The target is the glycine cleavage system H protein from Rippkaea orientalis.

Target sequence: MDLEYPDDLRYLDSHEYVRLDGEIATIGLSAFAIEQLGDIVHLELPEVGEALEKGESFGAIESVKAAEDLYPPVSGTVIDRNEEMIENPDQLADDPYGDGWLIKVRVSNLDAELDDTLSASEYQAQLEGDDD

Starting minibinder sequence: SRNRRLRALIEEILREMKEAIEEFVSEFPEFRDRLERYFSLIADYRRSIADSEEGYELLEQHRKRLKGRLARMYPKEKAKRALQ

Predicted starting complex, target first:
């Protein structure tokens, strides 16, 4: 699989991404992380209306060989979650940056939220180890 | 031997997971396909690797996550059926 790192996204070193459109953040997991996990068997995602806080896990992703906690790139309130991916988690790998989104969040403080996130090139450089 | 003991523990976890799924699906059959697919993927992966402490611990994590998930789902699905 050719891995993509869309330039319109911000990334965490834990591999979650965020796409901002005004005050609405779409959050998912990078193609790299999904490839490393293997076959996805379950997603645990918060209910609509739940508050998210940076530094605290919002859910989990489970594959046949690993289970990892998911961390929000931004703080805010969950306004939507991807019910189709919850029902069909194996489809997550098909389109991680499009149909494979996980949750949408109304951001509580837009200006401060991205300070600790990575650009696509910073994220890609971290994964490739070019900085050593 | 240690490998025989480890295999027995692993098979017990798989049996417990399958039984928990069957019990839940017997009451909520609309979840059969998803839960059986979940179980089959995990069981197939487990059979594809050698018995090991790491494999046992991974499977125990899957069991705990499944049991917690079914416990959280049960009251919600029970309430939905009561409204029918």
């Amino acid at each position: 699989m050719d891995l993509e790192y869309p330039d319109d996204l911000r990334y965490l070193d834990s591999h979650e991404y965020v796409r901002l459109d005004g005050e609405i953040a779409t959050i998912g997991l990078s193609a790299f992380a999904i490839e490393q996990l293997g076959d996805i068997v379950h997603l645990e995602l918060p209910e609509v209306g739940e508050a998210l806080e940076k530094g605290e896990s919002f859910g989990a992703i489970e594959s046949v060989k690993a289970a990892e906690d998911l961390y929000p790139p931004v703080s805010g309130t969950v306004i939507d979650r991807n019910e189709e991916m919850i029902e069909n988690p194996d489809q997550l790998a098909d389109d991680p940056y499009g149909d494979g989104w996980l949750i949408k969040v109304r951001v509580s403080n837009l200006d401060a939220e991205l300070d600790d996130t990575l650009s696509a090139s910073e994220y890609q450089a971290q994964l490739e180890g070019d900085d050593d | 031997s240690r490998n025989r003991r480890l295999r027995a523990l692993i098979e017990e976890i798989l049996r417990e997971m399958k039984e928990a799924i069957e019990e839940f699906v017997s009451e909520f059959p609309e979840f059969r396909d998803r839960l059986e697919r979940y179980f089959s993927l995990i069981a197939d992966y487990r059979r594809s690797i050698a018995d090991s402490e790491e494999g046992y611990e991974l499977l125990e994590q899957h069991r705990k996550r499944l049991k917690g998930r079914l416990a959280r789902m049960y009251p919600k699905e029970k309430a939905k059926r009561a409204l029918q």

All structures and binding effects here are computed rather than measured, so they may be mistaken.

## Step 1: Positions 42 and 60

Should I42->V + E60->A be avoided in the binder?

Prediction: No, the pair boosts binding. On binder helix 2, I42 rests against target V41, while the shorter valine only grazes target V41 and V64. Position 60, on helix 3, has no lasting contact either way.

Elsewhere, binder H62 gains packing against target V64, and binder Y38 loses its contacts with target H42 and E62, including the hydrogen bond to E62. This trade does not obviously explain the gain, and neither substitution can take sole credit. The variant becomes the current lead.

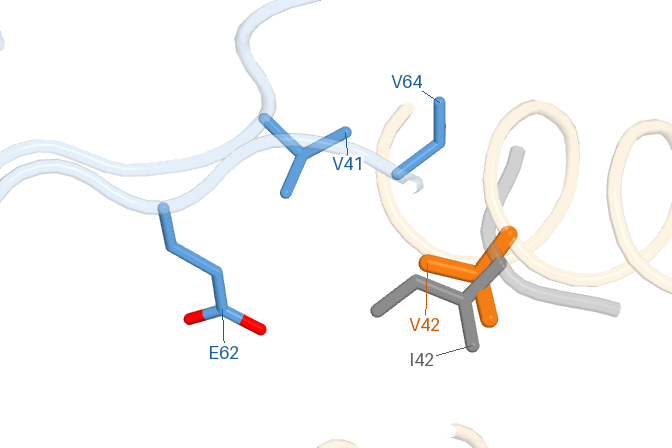
Binder I42->V, with the old side chain in gray, the new one in orange, and target V41, E62 and V64 in blue. The close-ups each come from a single predicted structure, whose polar contacts are dashed; the description keeps to bonds found in a majority of the models.

## Step 2: Position 59

Does L59->M favour binding or disfavour it?

Prediction: It favours binding. Neither leucine nor the more flexible methionine holds a contact with the target from this helix 3 position. Binder R34 picks up packing against target E87, also seen in the starting design, so the effect may be indirect. M59 joins the current lead.

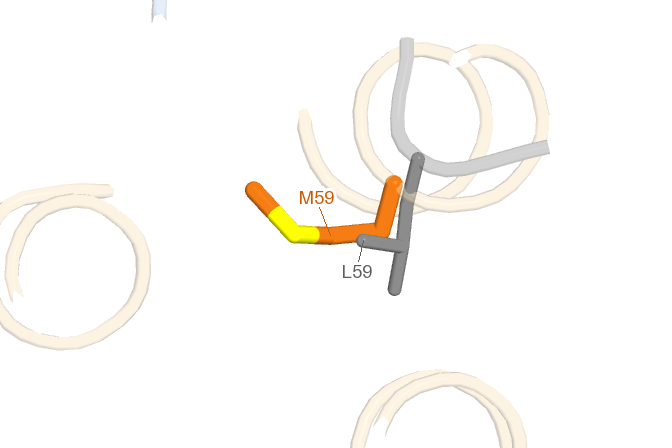
Binder L59->M, with no target residue near enough to show.

## Step 3: Positions 62, 69 and 72

Should I expect H62->N + R69->E + R72->M to boost binding?

Prediction: No, expect a steep decline. In the current lead, binder H62 hydrogen-bonds to target E62 and the backbone of target V64. Binder R69 hydrogen-bonds to target H42 and forms a salt bridge with target E62, while binder R72 pairs with target E44.

The variant cannot be placed reliably on the target. Making helix 3 less positive opposite these acidic residues is a plausible cause, though the substitutions are not tested separately. None is kept.

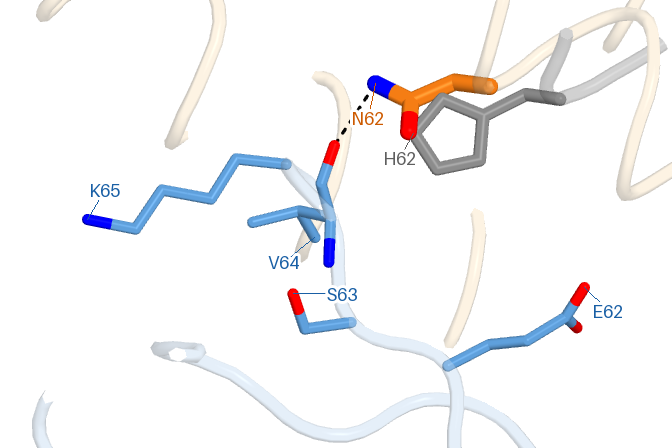
Binder H62->N beside target E62, S63, V64 and K65.

## Step 4: Position 35

How does L35->F change binding to the target?

Prediction: It leaves binding about as it is. Neither leucine nor the larger aromatic ring engages the target from this spot on helix 2. The salt bridge between binder R34 and target E87 disappears at no evident cost. The current lead keeps L35.

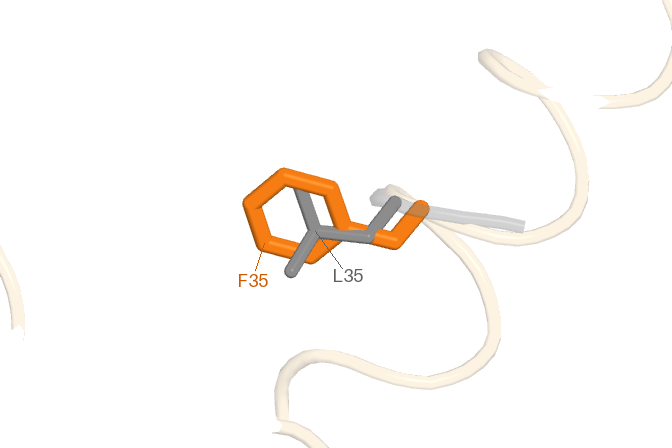
Binder L35->F, with no target residue in drawing range.

## Step 5: Positions 41, 48 and 68

What does L41->K + S48->E + G68->A do to binding?

Prediction: It strengthens binding. On helix 2, binder L41 lies against target D39 and V41. Lysine keeps the contact with target V41 and meets target D90 in place of D39. Its long carbon chain and positive tip may suit a hydrophobic spot bordered by acids, although no salt bridge appears.

Binder positions 48 and 68 have no steady contact before or after, though alanine generally stabilises a helix better than glycine does. The credit cannot be divided, and all three substitutions enter the current lead.

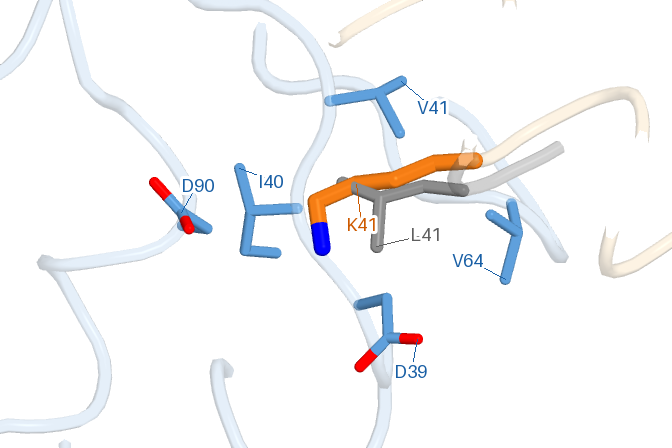
Binder L41->K among target D39, I40, V41, V64 and D90.

## Step 6: Positions 37 and 38

Should R37->L + Y38->F be avoided?

Prediction: Yes, binding drops. Binder R37, on helix 2, hydrogen-bonds to target N88 and the backbone of target E87. A leucine side chain cannot make these bonds and only brushes target D90. Binder F38 still sits against target V41, as the tyrosine does.

Binder K41 also loses touch with target D90, while binder H62 gains a hydrogen bond to target E62. The lost polar contacts at position 37 are a likely cause, but are not isolated here. The current lead stands.

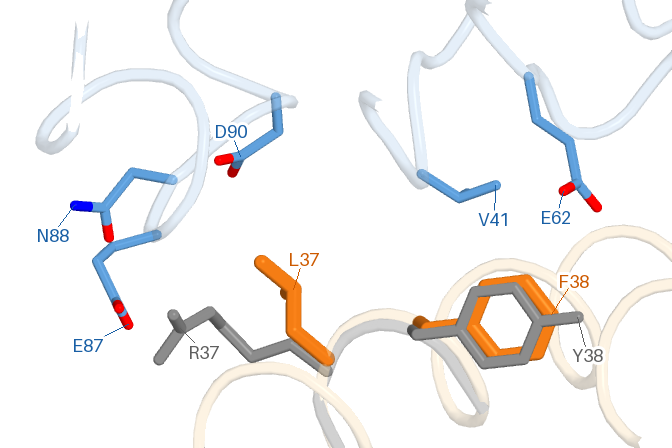
Binder R37->L + Y38->F with target V41, E62, E87, N88 and D90.

## Step 7: Positions 41, 58 and 69

Does K41->F + L58->Q + R69->T favour binding or disfavour it?

Prediction: It strongly disfavours binding. In the current lead, binder K41 touches target V41 and D90, binder L58 leans on target K65, and binder R69 hydrogen-bonds to target H42. The variant has no dependable bound arrangement, so its new contacts are unknown. Losing positive charge on helices 2 and 3 along with a hydrophobic contact may be too much at once. The set is dropped.

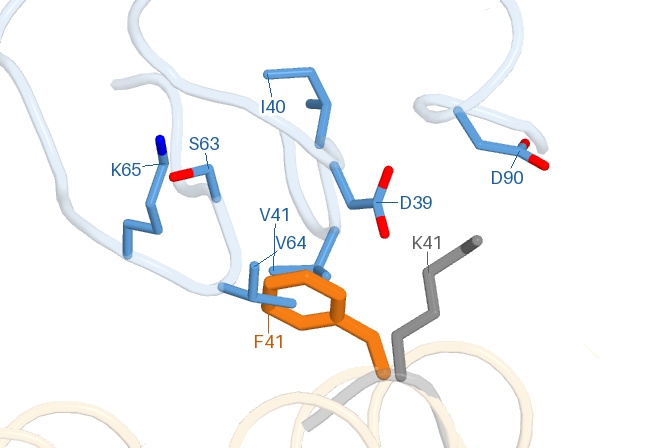
Binder K41->F, overlaid on the earlier design's pose, near target D39, V41, V64 and D90.

## Step 8: Position 23

Should I expect E23->A to boost binding?

Prediction: No, expect little change. Binder position 23 lies on helix 1 and has no stable target contact as glutamate or alanine, which may be why its charge matters little. E23 stays.

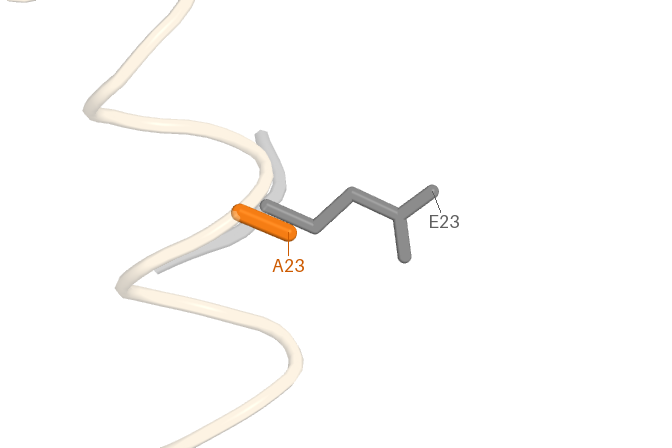
Binder E23->A, with no target residue close enough to appear.

## Step 9: Positions 37 and 78

Briefly, how does R37->K + K78->R change binding?

Prediction: Binding stays much the same. Lysine at binder position 37 preserves the hydrogen bond to target N88 but gives up the one to the backbone of target E87. Binder position 78, on helix 3, has no regular target partner in either form. A long, positive hydrogen-bond donor may be enough at position 37. Neither substitution is carried forward.

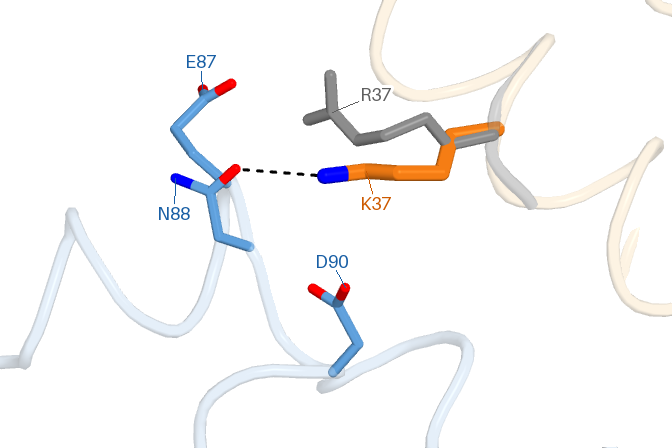
Binder R37->K next to target E87, N88 and D90.

## Step 10: Position 83

What does L83->A do to binding?

Prediction: Nothing notable; binding holds steady. Binder L83 sits at the far end of helix 3, where neither it nor alanine keeps hold of the target. The current lead retains leucine.

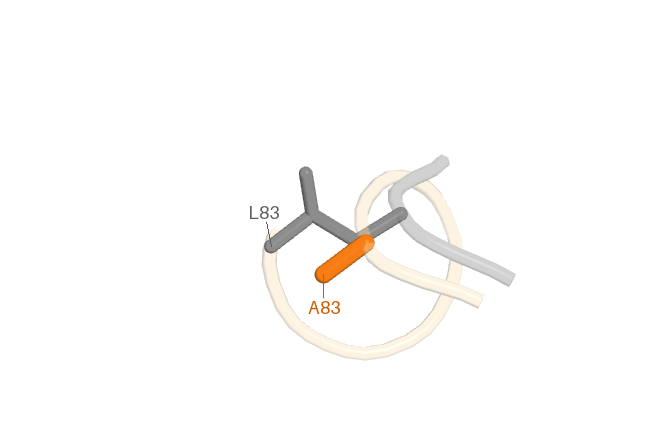
Binder L83->A, with no target residue nearby to draw.

## Step 11: Positions 34 and 58

Should R34->A + L58->R be avoided?

Prediction: Yes, binding drops sharply. Binder R34, on helix 2, lies along target E87 and forms a salt bridge with it, whereas alanine hardly reaches it. On helix 3, binder L58 rests on target K65, but arginine finds no lasting contact, perhaps because the positive charges repel. Binder Y45 loses its contact with target K65 too. Either substitution could drive the decline, and both are discarded.

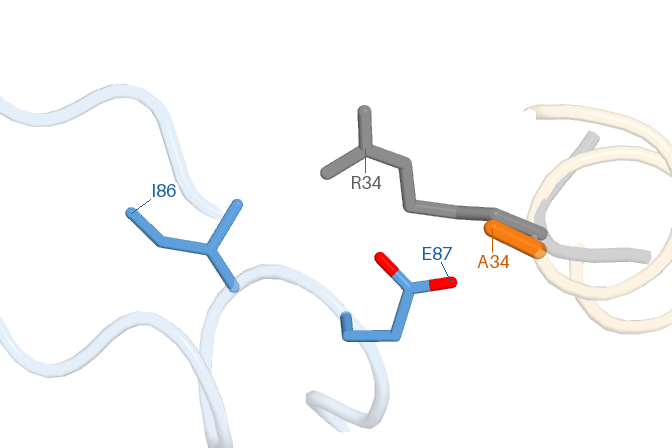
Binder R34->A opposite target I86 and E87.

## Step 12: Position 61

Does Q61->G favour binding or disfavour it?

Prediction: Neither, it seems. Although it neighbours binder H62 on helix 3, position 61 makes no sustained target contact before or after. Glycine can loosen a helix, but no clear penalty shows here. Q61 remains.

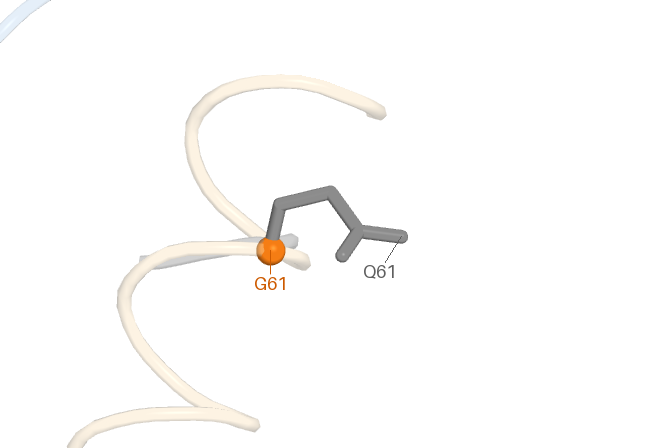
Binder Q61->G, with no target residue near enough to include.

## Step 13: Position 18

Should I expect K18->R to boost binding?

Prediction: No, expect about the same binding. The substitution preserves a positive charge on binder helix 1, and neither side chain settles against the target. The current lead keeps K18.

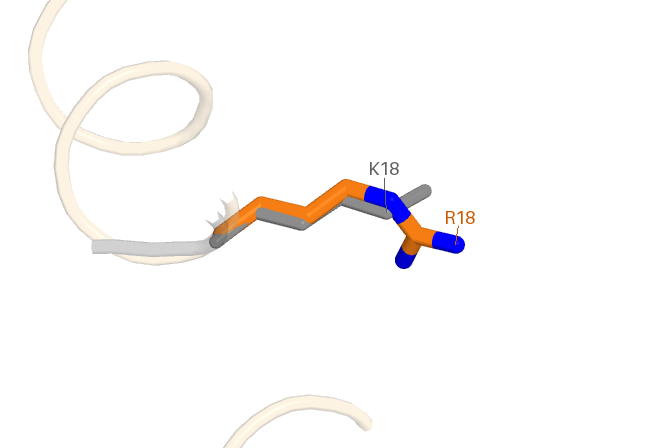
Binder K18->R, with the target's residues too distant to show.

## Step 14: Positions 8, 15 and 68

In short, how does A8->I + R15->E + A68->E change binding?

Prediction: It leaves binding essentially as is. Binder positions 8 and 15, on helix 1, and 68, on helix 3, lack persistent target contacts in both designs. Added negative charge thus seems tolerable away from the contacting positions. The set is not adopted.

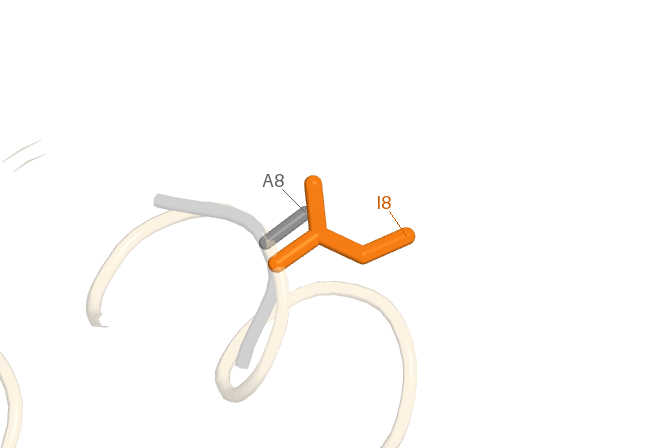
Binder A8->I, with no target residue within drawing distance.

## Step 15: Position 65

What does R65->P do to binding?

Prediction: It greatly weakens binding. Binder R65 stretches across target E62 and A67, while proline only skims E62. Proline also lacks the backbone NH needed for helical hydrogen bonding, so it may distort helix 3 in the middle of the interface. Lost packing and a disturbed helix could both contribute. R65 stays.

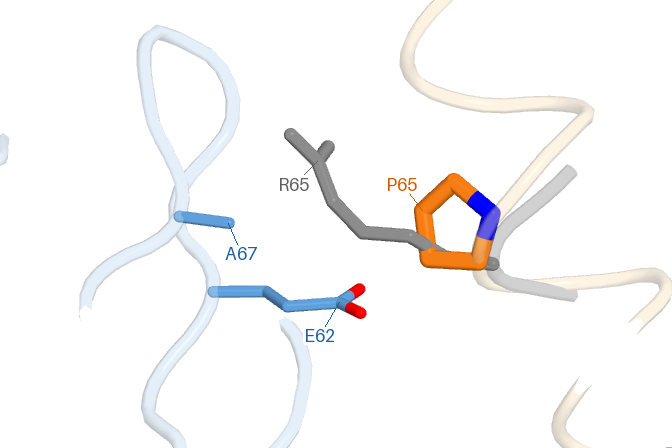
Binder R65->P facing target E62 and A67.

## Step 16: Positions 45, 62 and 72

Should Y45->W + H62->N + R72->N be avoided?

Prediction: Yes, binding falls a long way. On helix 2, binder W45 covers target V64 and K65, as the tyrosine does. Binder N62 keeps the hydrogen bond to the backbone of target V64 but loses the histidine ring's packing there. Binder N72, short and neutral, gives up the salt bridge to target E44, and binder L58 slips off target K65.

Keeping the backbone bond is apparently not enough, though no single substitution can be blamed. The current lead is unchanged.

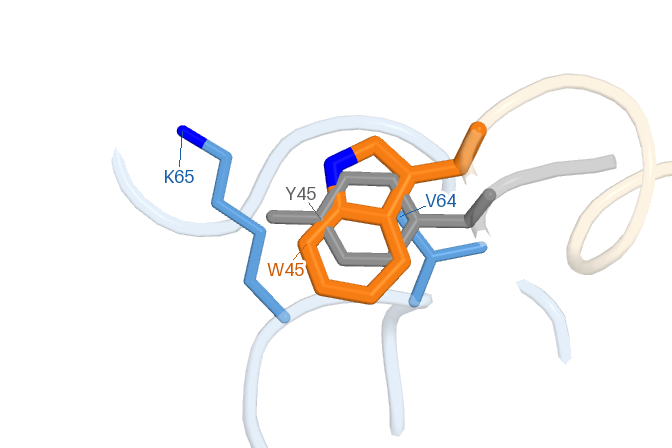
Binder Y45->W alongside target V64 and K65.

## Step 17: Positions 37, 41 and 62

Does R37->A + K41->F + H62->T favour binding or disfavour it?

Prediction: It heavily disfavours binding. In the current lead, binder R37 bonds to target E87 and N88, binder K41 meets target V41 and D90, and binder H62 holds target V64. No trustworthy placement emerges for the variant. The removal of positive side chains and the histidine ring may explain this, but there are no new contacts to check. None of the three is kept.

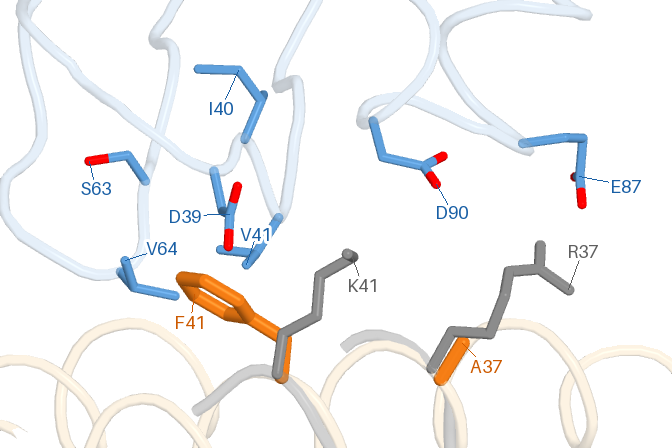
Binder R37->A + K41->F, superimposed on the earlier design's pose, near target D39, V41, V64, E87 and D90.

## Step 18: Positions 45 and 58

Should I expect Y45->M + L58->Y to boost binding?

Prediction: No, expect a large decline. Binder Y45 and L58 both press against target K65, with Y45 also covering target V64. How the variant would sit on the target is uncertain. Moving the aromatic ring from helix 2 to helix 3 may spoil the fit around these residues. The pair is set aside.

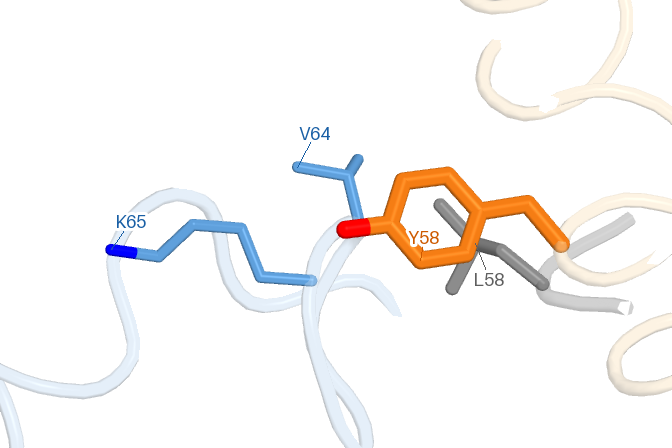
Binder L58->Y near target V64 and K65.

## The overall best design

The best design is the one from step 5, which carries L41->K + I42->V + S48->E + L59->M + E60->A + G68->A. It is predicted to bind far better than the starting design, and its interface is modelled with confidence.

Final sequence: SRNRRLRALIEEILREMKEAIEEFVSEFPEFRDRLERYFSKVADYRREIADSEEGYELMAQHRKRLKARLARMYPKEKAKRALQ

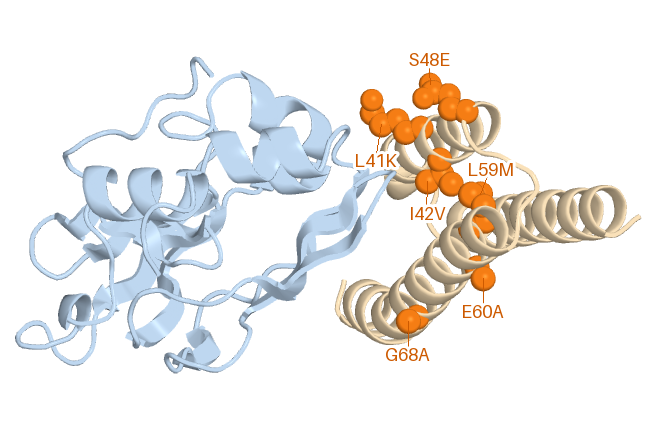
The whole final complex, with the target in pale blue, the binder in pale orange, and side chains that differ from the start as orange spheres.

## What this target wants from a binder

The predictions favour packing around target V41, V64 and K65, flanked by long, positive side chains that reach the target's acidic patches. On binder helix 2, this means R34 against target E87, arginine or lysine at 37 to hydrogen-bond to target N88, and K41 across target V41 and D90. The binder's aromatic Y38 covers target V41, and its Y45 covers target V64 and K65.

On binder helix 3, they favour aliphatic L58 against target K65, and H62 both to pack against target V64 and to bond to its backbone. Binder R65 spans target E62 and A67, binder R69 hydrogen-bonds to target H42, and binder R72 and K76 form salt bridges with target E44 and E47, respectively. Binder M59 is also favoured despite having no steady contact.

The predictions argue against proline at binder position 65, and against combinations that strip positive charge from the interface or replace binder L58 or H62. Apart from the proline, these warnings come from grouped substitutions, so the role of each position remains an inference. The substitutions tried on helix 1 make little difference to predicted binding.